The surface we are looking at belongs to the ferredoxin subunit of the bifunctional 3-phenylpropionate/cinnamic acid dioxygenase. It is made mostly of loops, with acidic side chains set among aromatic and other nonpolar ones, and a nanobody covers it with all three of its binding loops, CDR1, CDR2 and CDR3.

Here is the target: MLEVCALAELPAGERRTVAWEGTEIGVFNCDGEILAIEDVCTHDGASLGDGPLDTGACTVECPRHGALFDLRTGAALTLPAYIPVETFPVLVEDGQIKIEVE

And here is the starting nanobody: QVQLVESGGGLVQAGGSLRLSCAASGFKSRSRAMAWFRRAPGKEREFVAAISGRNGYTYYTDSVKGRFTISRDHAKNTVSLQMNSLRPEDTAVYYCARPRGLSIGYFGEFYDYWGQGTRVTVSA

None of these binders has been made or assayed; both structures and outcomes are computed. Residues are numbered sequentially along each chain, without an antibody scheme. Each mutant is compared with the parent sequence, meaning the best design up to that point.

We begin in CDR3 with p.Tyr106Leu, where the tyrosine lies against the target's Tyr82 and Ile83. Computed binding goes up, and the edit enters the parent sequence. Leucine touches the same residues, while over in CDR2, Ser52 gains contact with the target's Glu86, and Gly53 and Asn55 form hydrogen bonds to it. A smaller nonpolar side chain may cover this patch well enough while letting CDR2 settle closer.

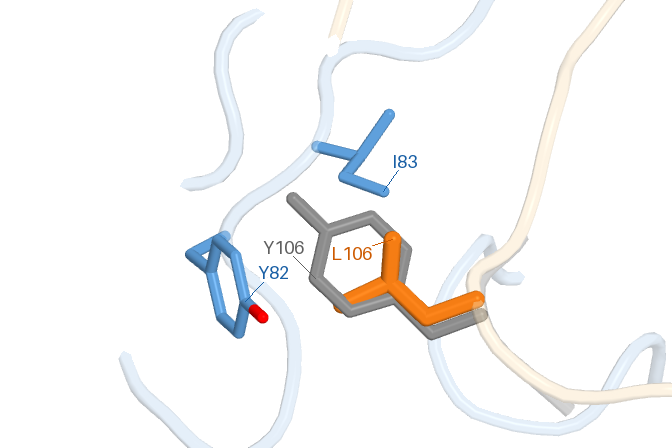
The p.Tyr106Leu edit, with the old side chain in gray, the new one in orange, and the target's Tyr82 and Ile83 in blue. Each close-up shows one of several predicted models, with close polar atoms joined by dashes; the text follows the consensus of the predictions, so the two can differ.

In CDR2, p.Asn55Met replaces an asparagine that rests against the target's Glu86 and hydrogen-bonds to both Glu86 and Thr87. Predicted binding is about the same, so asparagine stays. Methionine loses the side-chain hydrogen bonds but still lies along Glu86 and keeps the backbone bond to it. This suggests that the amide is dispensable if its replacement fits the space.

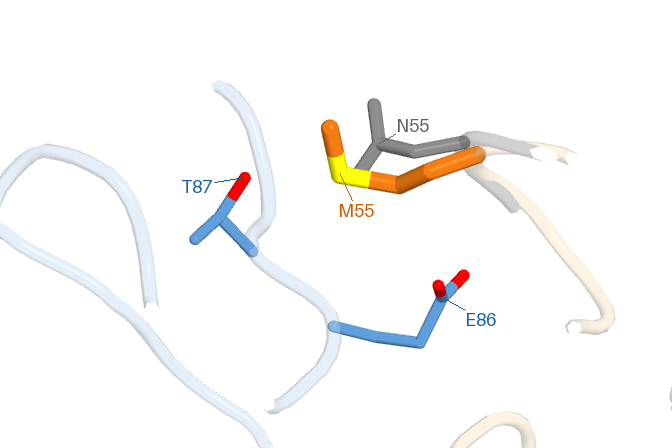
The p.Asn55Met edit beside the target's Glu86 and Thr87.

Now consider p.Leu102Arg in CDR3. The leucine nestles among the target's Trp20, Glu86 and Phe88, with its backbone bonded to Glu38. The edit is expected to hurt, and we keep leucine. Arginine reaches the backbone of the target's Val101 but gives up Trp20, and the binder's Arg32 loses its salt bridge to the target's Glu21. Even on an acidic surface, a site lined with aromatic rings seems to prefer a nonpolar occupant.

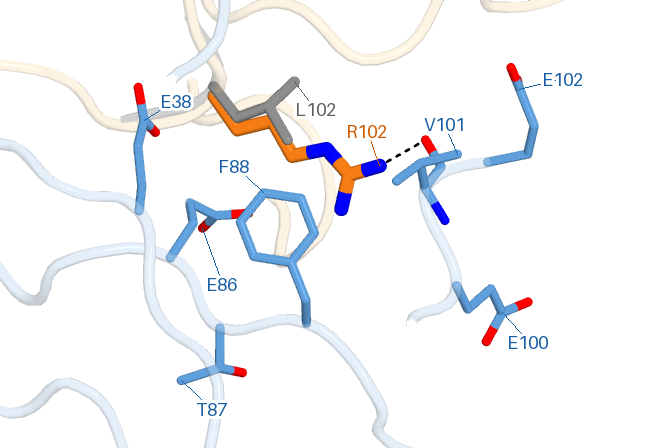
The p.Leu102Arg edit among target residues including Glu38, Glu86, Phe88 and Val101.

With p.Tyr59Trp, we enlarge a CDR2 ring that touches the target's Ile83. Computed binding hardly moves, and the parent sequence stands. Tryptophan spreads across the target's Tyr82, Ile83 and Pro84, so touching more of the surface does not by itself improve the prediction.

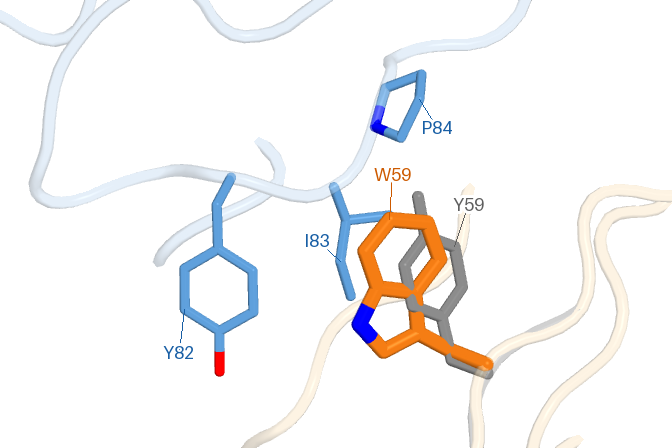
The p.Tyr59Trp edit with the target's Tyr82, Ile83 and Pro84.

Also in CDR2 is p.Ser52Arg. This serine sits against the target's Glu86 and hydrogen-bonds to it. Predicted binding is much weaker, so serine remains. The mutant cannot be placed reliably on the target, which leaves no new contacts to interpret. Arginine could in principle pair with glutamate, but there is probably too little room for it here.

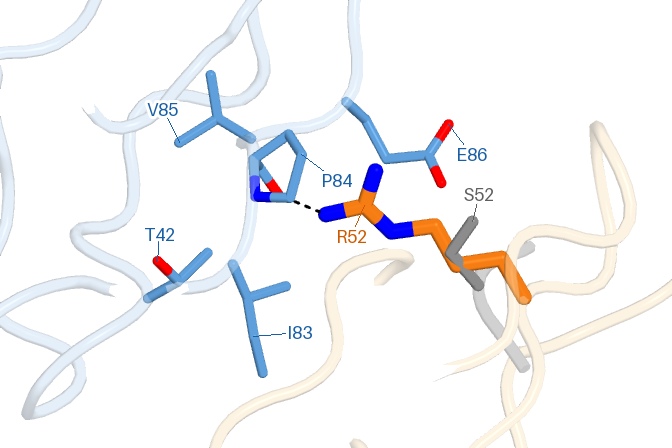
The p.Ser52Arg edit with the target's Thr42 and Ile83 through Glu86.

Back in CDR3, p.Gly105Met changes a glycine that only grazes the target's Thr42 and Ile83. Computed binding goes up sharply, and this mutant becomes the parent sequence. Methionine lies against Thr42. Elsewhere, the binder's Lys28, Tyr57 and Leu102 gain contact with the target's Glu21, Ile83 and Glu38, respectively, although CDR2 gives up some hydrogen bonding. The likely benefit is that a flexible, nonpolar side chain fills space that glycine leaves empty.

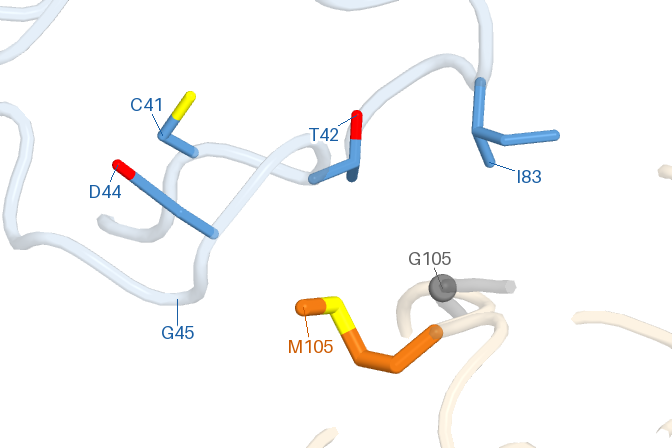
The p.Gly105Met edit near the target's Cys41, Thr42, Asp44, Gly45 and Ile83.

Near the base of CDR3, p.Pro99Gly removes a proline that has no lasting contact with the target. The prediction is essentially unchanged, and proline stays. Glycine makes no steady contact either, and only a few interactions shift elsewhere. Proline restrains a backbone and glycine frees it, so stiffness at this point appears to matter little.

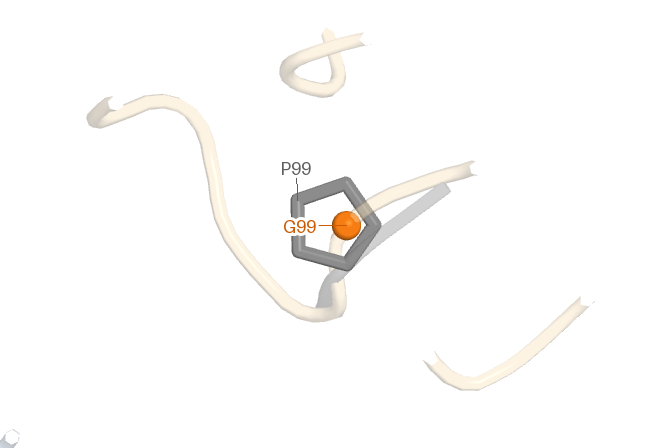
The p.Pro99Gly edit, with no target residue near enough to be drawn.

Further along that loop, p.Ile104Tyr replaces an isoleucine that leans on the target's Ile83. This is expected to hurt a great deal, and it is not carried forward. Tyrosine touches both Ile83 and the neighboring Pro84, but the binder's Ser52 loses its hydrogen bond to the target's Glu86, and CDR1 loses contact with the target's Trp20. Although other contacts form, the larger ring may be nudging the binder out of a better position.

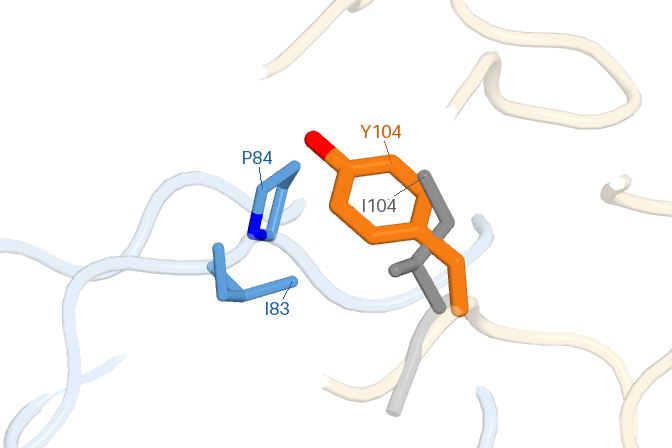
The p.Ile104Tyr edit next to the target's Ile83 and Pro84.

We turn to CDR1 for p.Arg32Asn. The arginine touches the target's Trp20 and Glu21 and hydrogen-bonds to the backbone of Glu21. Predicted binding is stronger, and asparagine joins the parent sequence. It merely brushes Trp20, but the binder's Arg100 now meets the target's Gly22, and the binder's Met105 extends to the target's Val40. Perhaps removing a long side chain lets CDR3 sit more snugly.

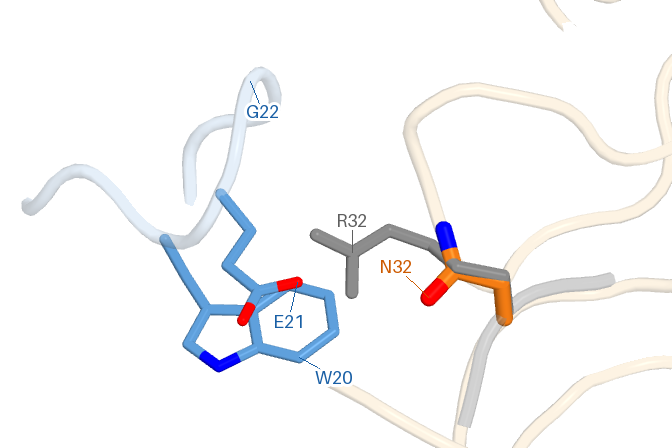
The p.Arg32Asn edit with the target's Trp20, Glu21 and Gly22.

Next, p.Met105Tyr revisits CDR3, where methionine now covers the target's Val40 and Thr42. Computed binding goes down steeply, so methionine is retained. Tyrosine reaches the same residues, while the binder's Phe110 loses touch with the target's Gly45. That alone hardly explains so large a drop, but a rigid ring may be unable to follow a surface that methionine can bend to fit.

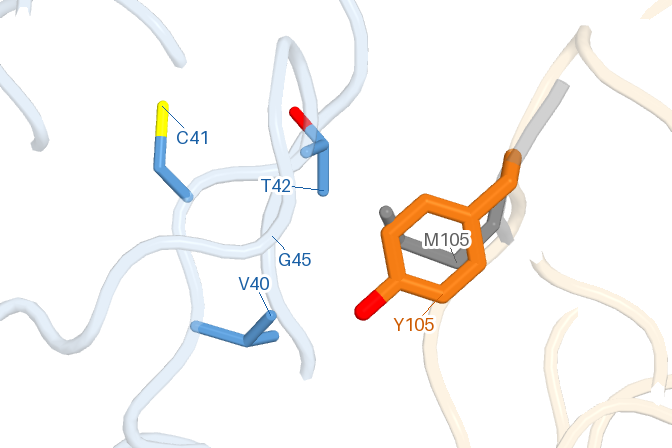
The p.Met105Tyr edit beside the target's Val40, Cys41, Thr42 and Gly45.

In CDR1 again, p.Asn32Asp alters the asparagine that just skims the target's Trp20. Predicted binding is weaker, and we stay with asparagine. Aspartate has no steady partner, and the binder's Arg100 and Met105 let go of the target's Gly22 and Val40. Since the old and new side chains are nearly the same shape, the likely cause is negative charge close to an acidic surface.

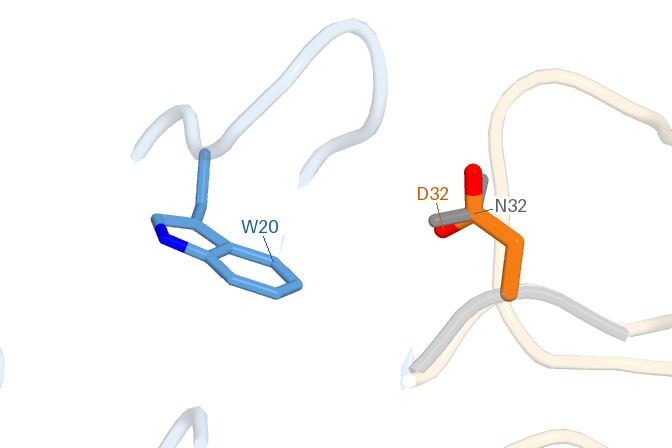
The p.Asn32Asp edit and the target's Trp20.

The mutant p.Gly108Ser adds a small side chain at a CDR3 position with no regular target contact. Computed binding holds about level, and glycine is kept. Serine finds no partner either. The contacts with the target's Gly22 and Val40 disappear here too, this time at no evident cost, which supports charge as the explanation for the previous mutant.

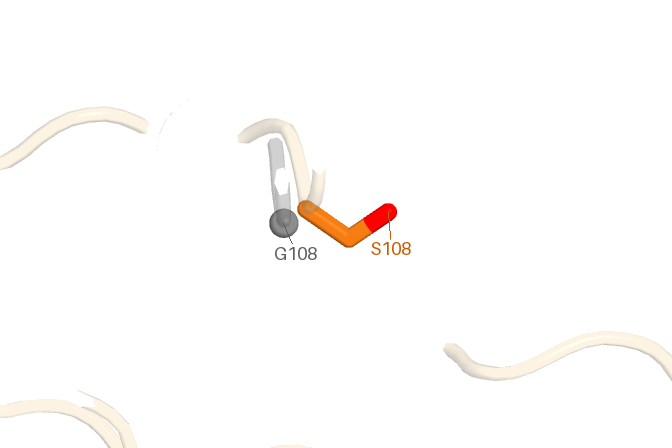
The p.Gly108Ser edit, with no target residue close enough to show.

In CDR2, p.Ser52Thr adds a methyl group to the serine that hydrogen-bonds to the target's Glu86. Computed binding goes down, and the edit is dropped. Threonine still touches Glu86 but no longer bonds to it, and the backbones of the binder's Gly53 and Arg54 lose their bonds to it as well. Together with the arginine result, this points to a tight site where even a small branch disturbs the loop.

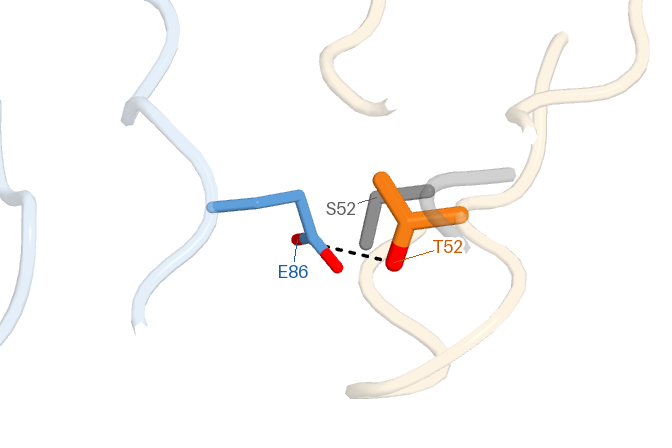
The p.Ser52Thr edit next to the target's Glu86.

Nearby, p.Asn55Phe replaces the CDR2 asparagine, which now rests on the target's Glu86, bonds to it through the backbone, and hydrogen-bonds to the target's Thr87. Predicted binding is far weaker, so the parent sequence is unchanged. Phenylalanine keeps only the backbone bond. Methionine also loses the Thr87 bond, with little effect in an earlier parent sequence, so the trouble is more likely a stiff, bulky ring that cannot lie along Glu86.

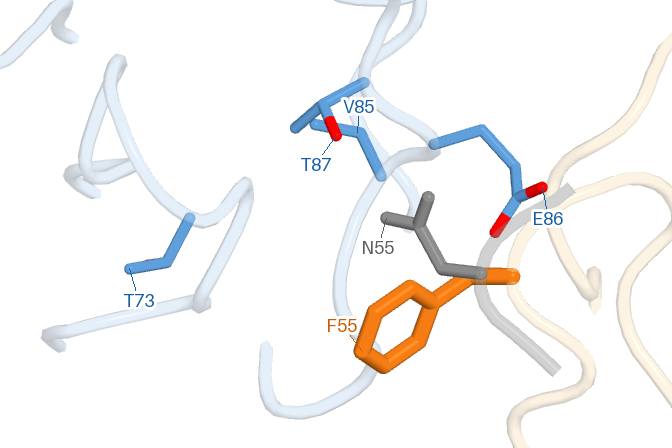
The p.Asn55Phe edit with the target's Thr73, Val85, Glu86 and Thr87.

Then p.Tyr57Phe takes the hydroxyl off a CDR2 ring that touches the target's Ile83 and Pro84. The edit is expected to make little difference, and tyrosine stays. Phenylalanine holds on to Pro84, though not Ile83, which suggests that the hydroxyl contributes little.

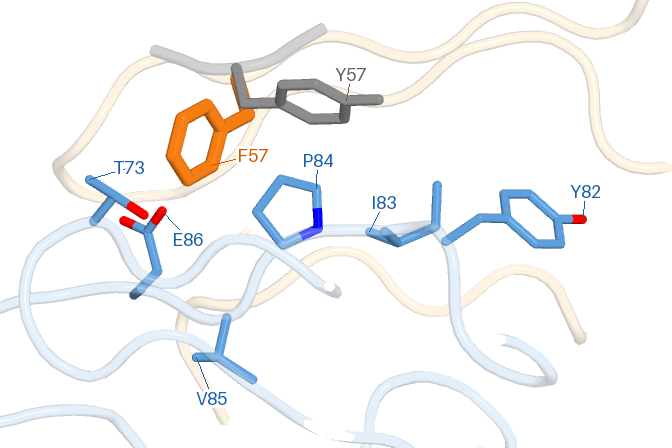
The p.Tyr57Phe edit among target residues including Thr73, Ile83 and Pro84.

In CDR3, p.Ser103Arg changes a serine that bonds to the target's Glu38 through both backbone and side chain, and also to the backbone of the target's Glu86. Computed binding goes down a long way, and serine is kept. Arginine forms a salt bridge with Glu38 and reaches the target's Val40 and Thr42, but the bond to Glu86 is gone, and the binder's Met105 loses Val40. The charge pair apparently cannot make up for losing a compact link and crowding the methionine.

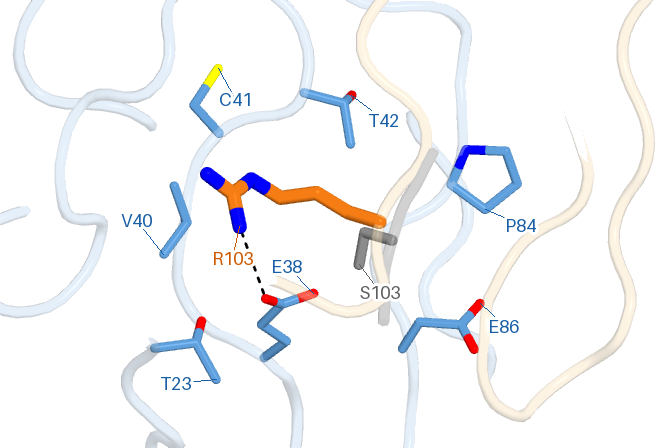
The p.Ser103Arg edit with target residues including Glu38, Val40, Thr42 and Glu86.

The best design overall is therefore p.Arg32Asn/p.Gly105Met/p.Tyr106Leu. Its predicted binding is much stronger than that of the starting nanobody, and its interface is modelled with confidence.

Here is its sequence: QVQLVESGGGLVQAGGSLRLSCAASGFKSRSNAMAWFRRAPGKEREFVAAISGRNGYTYYTDSVKGRFTISRDHAKNTVSLQMNSLRPEDTAVYYCARPRGLSIMLFGEFYDYWGQGTRVTVSA

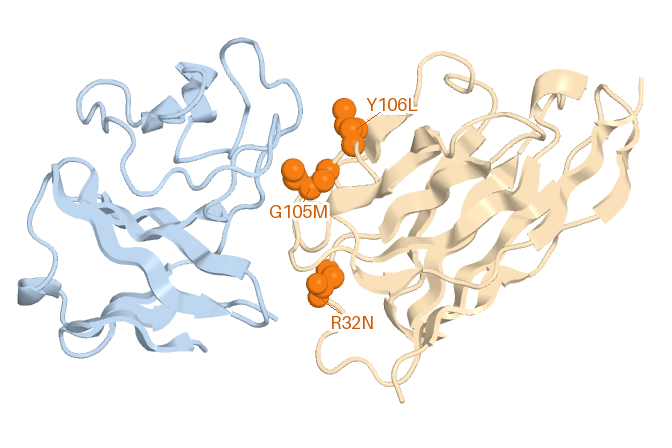
The whole final complex, with the target in pale blue, the binder in pale orange, and the side chains that differ from the start as orange spheres.

So what does this target want from a binder? The predictions favor close hydrogen bonding to its Glu86 and Glu38, supplied by the binder's small Ser52 and Ser103 and the backbone around them. Beside these, they favor nonpolar, nonaromatic side chains in CDR3: Leu102 against the target's Trp20 and Phe88, Ile104 and Leu106 on its Tyr82 and Ile83 patch, and Met105 over its Val40 and Thr42. At binder position 32, neutral asparagine is preferred to either charged residue tried, while positions 57 and 59 each tolerate a different aromatic ring.

The predictions argue against anything larger than serine at binder position 52, against aromatic rings at 55 and at 104 through 106, and against arginine at 52, 102 or 103. Acidic as this surface is, they favor a side chain that fits over one that simply brings the opposite charge.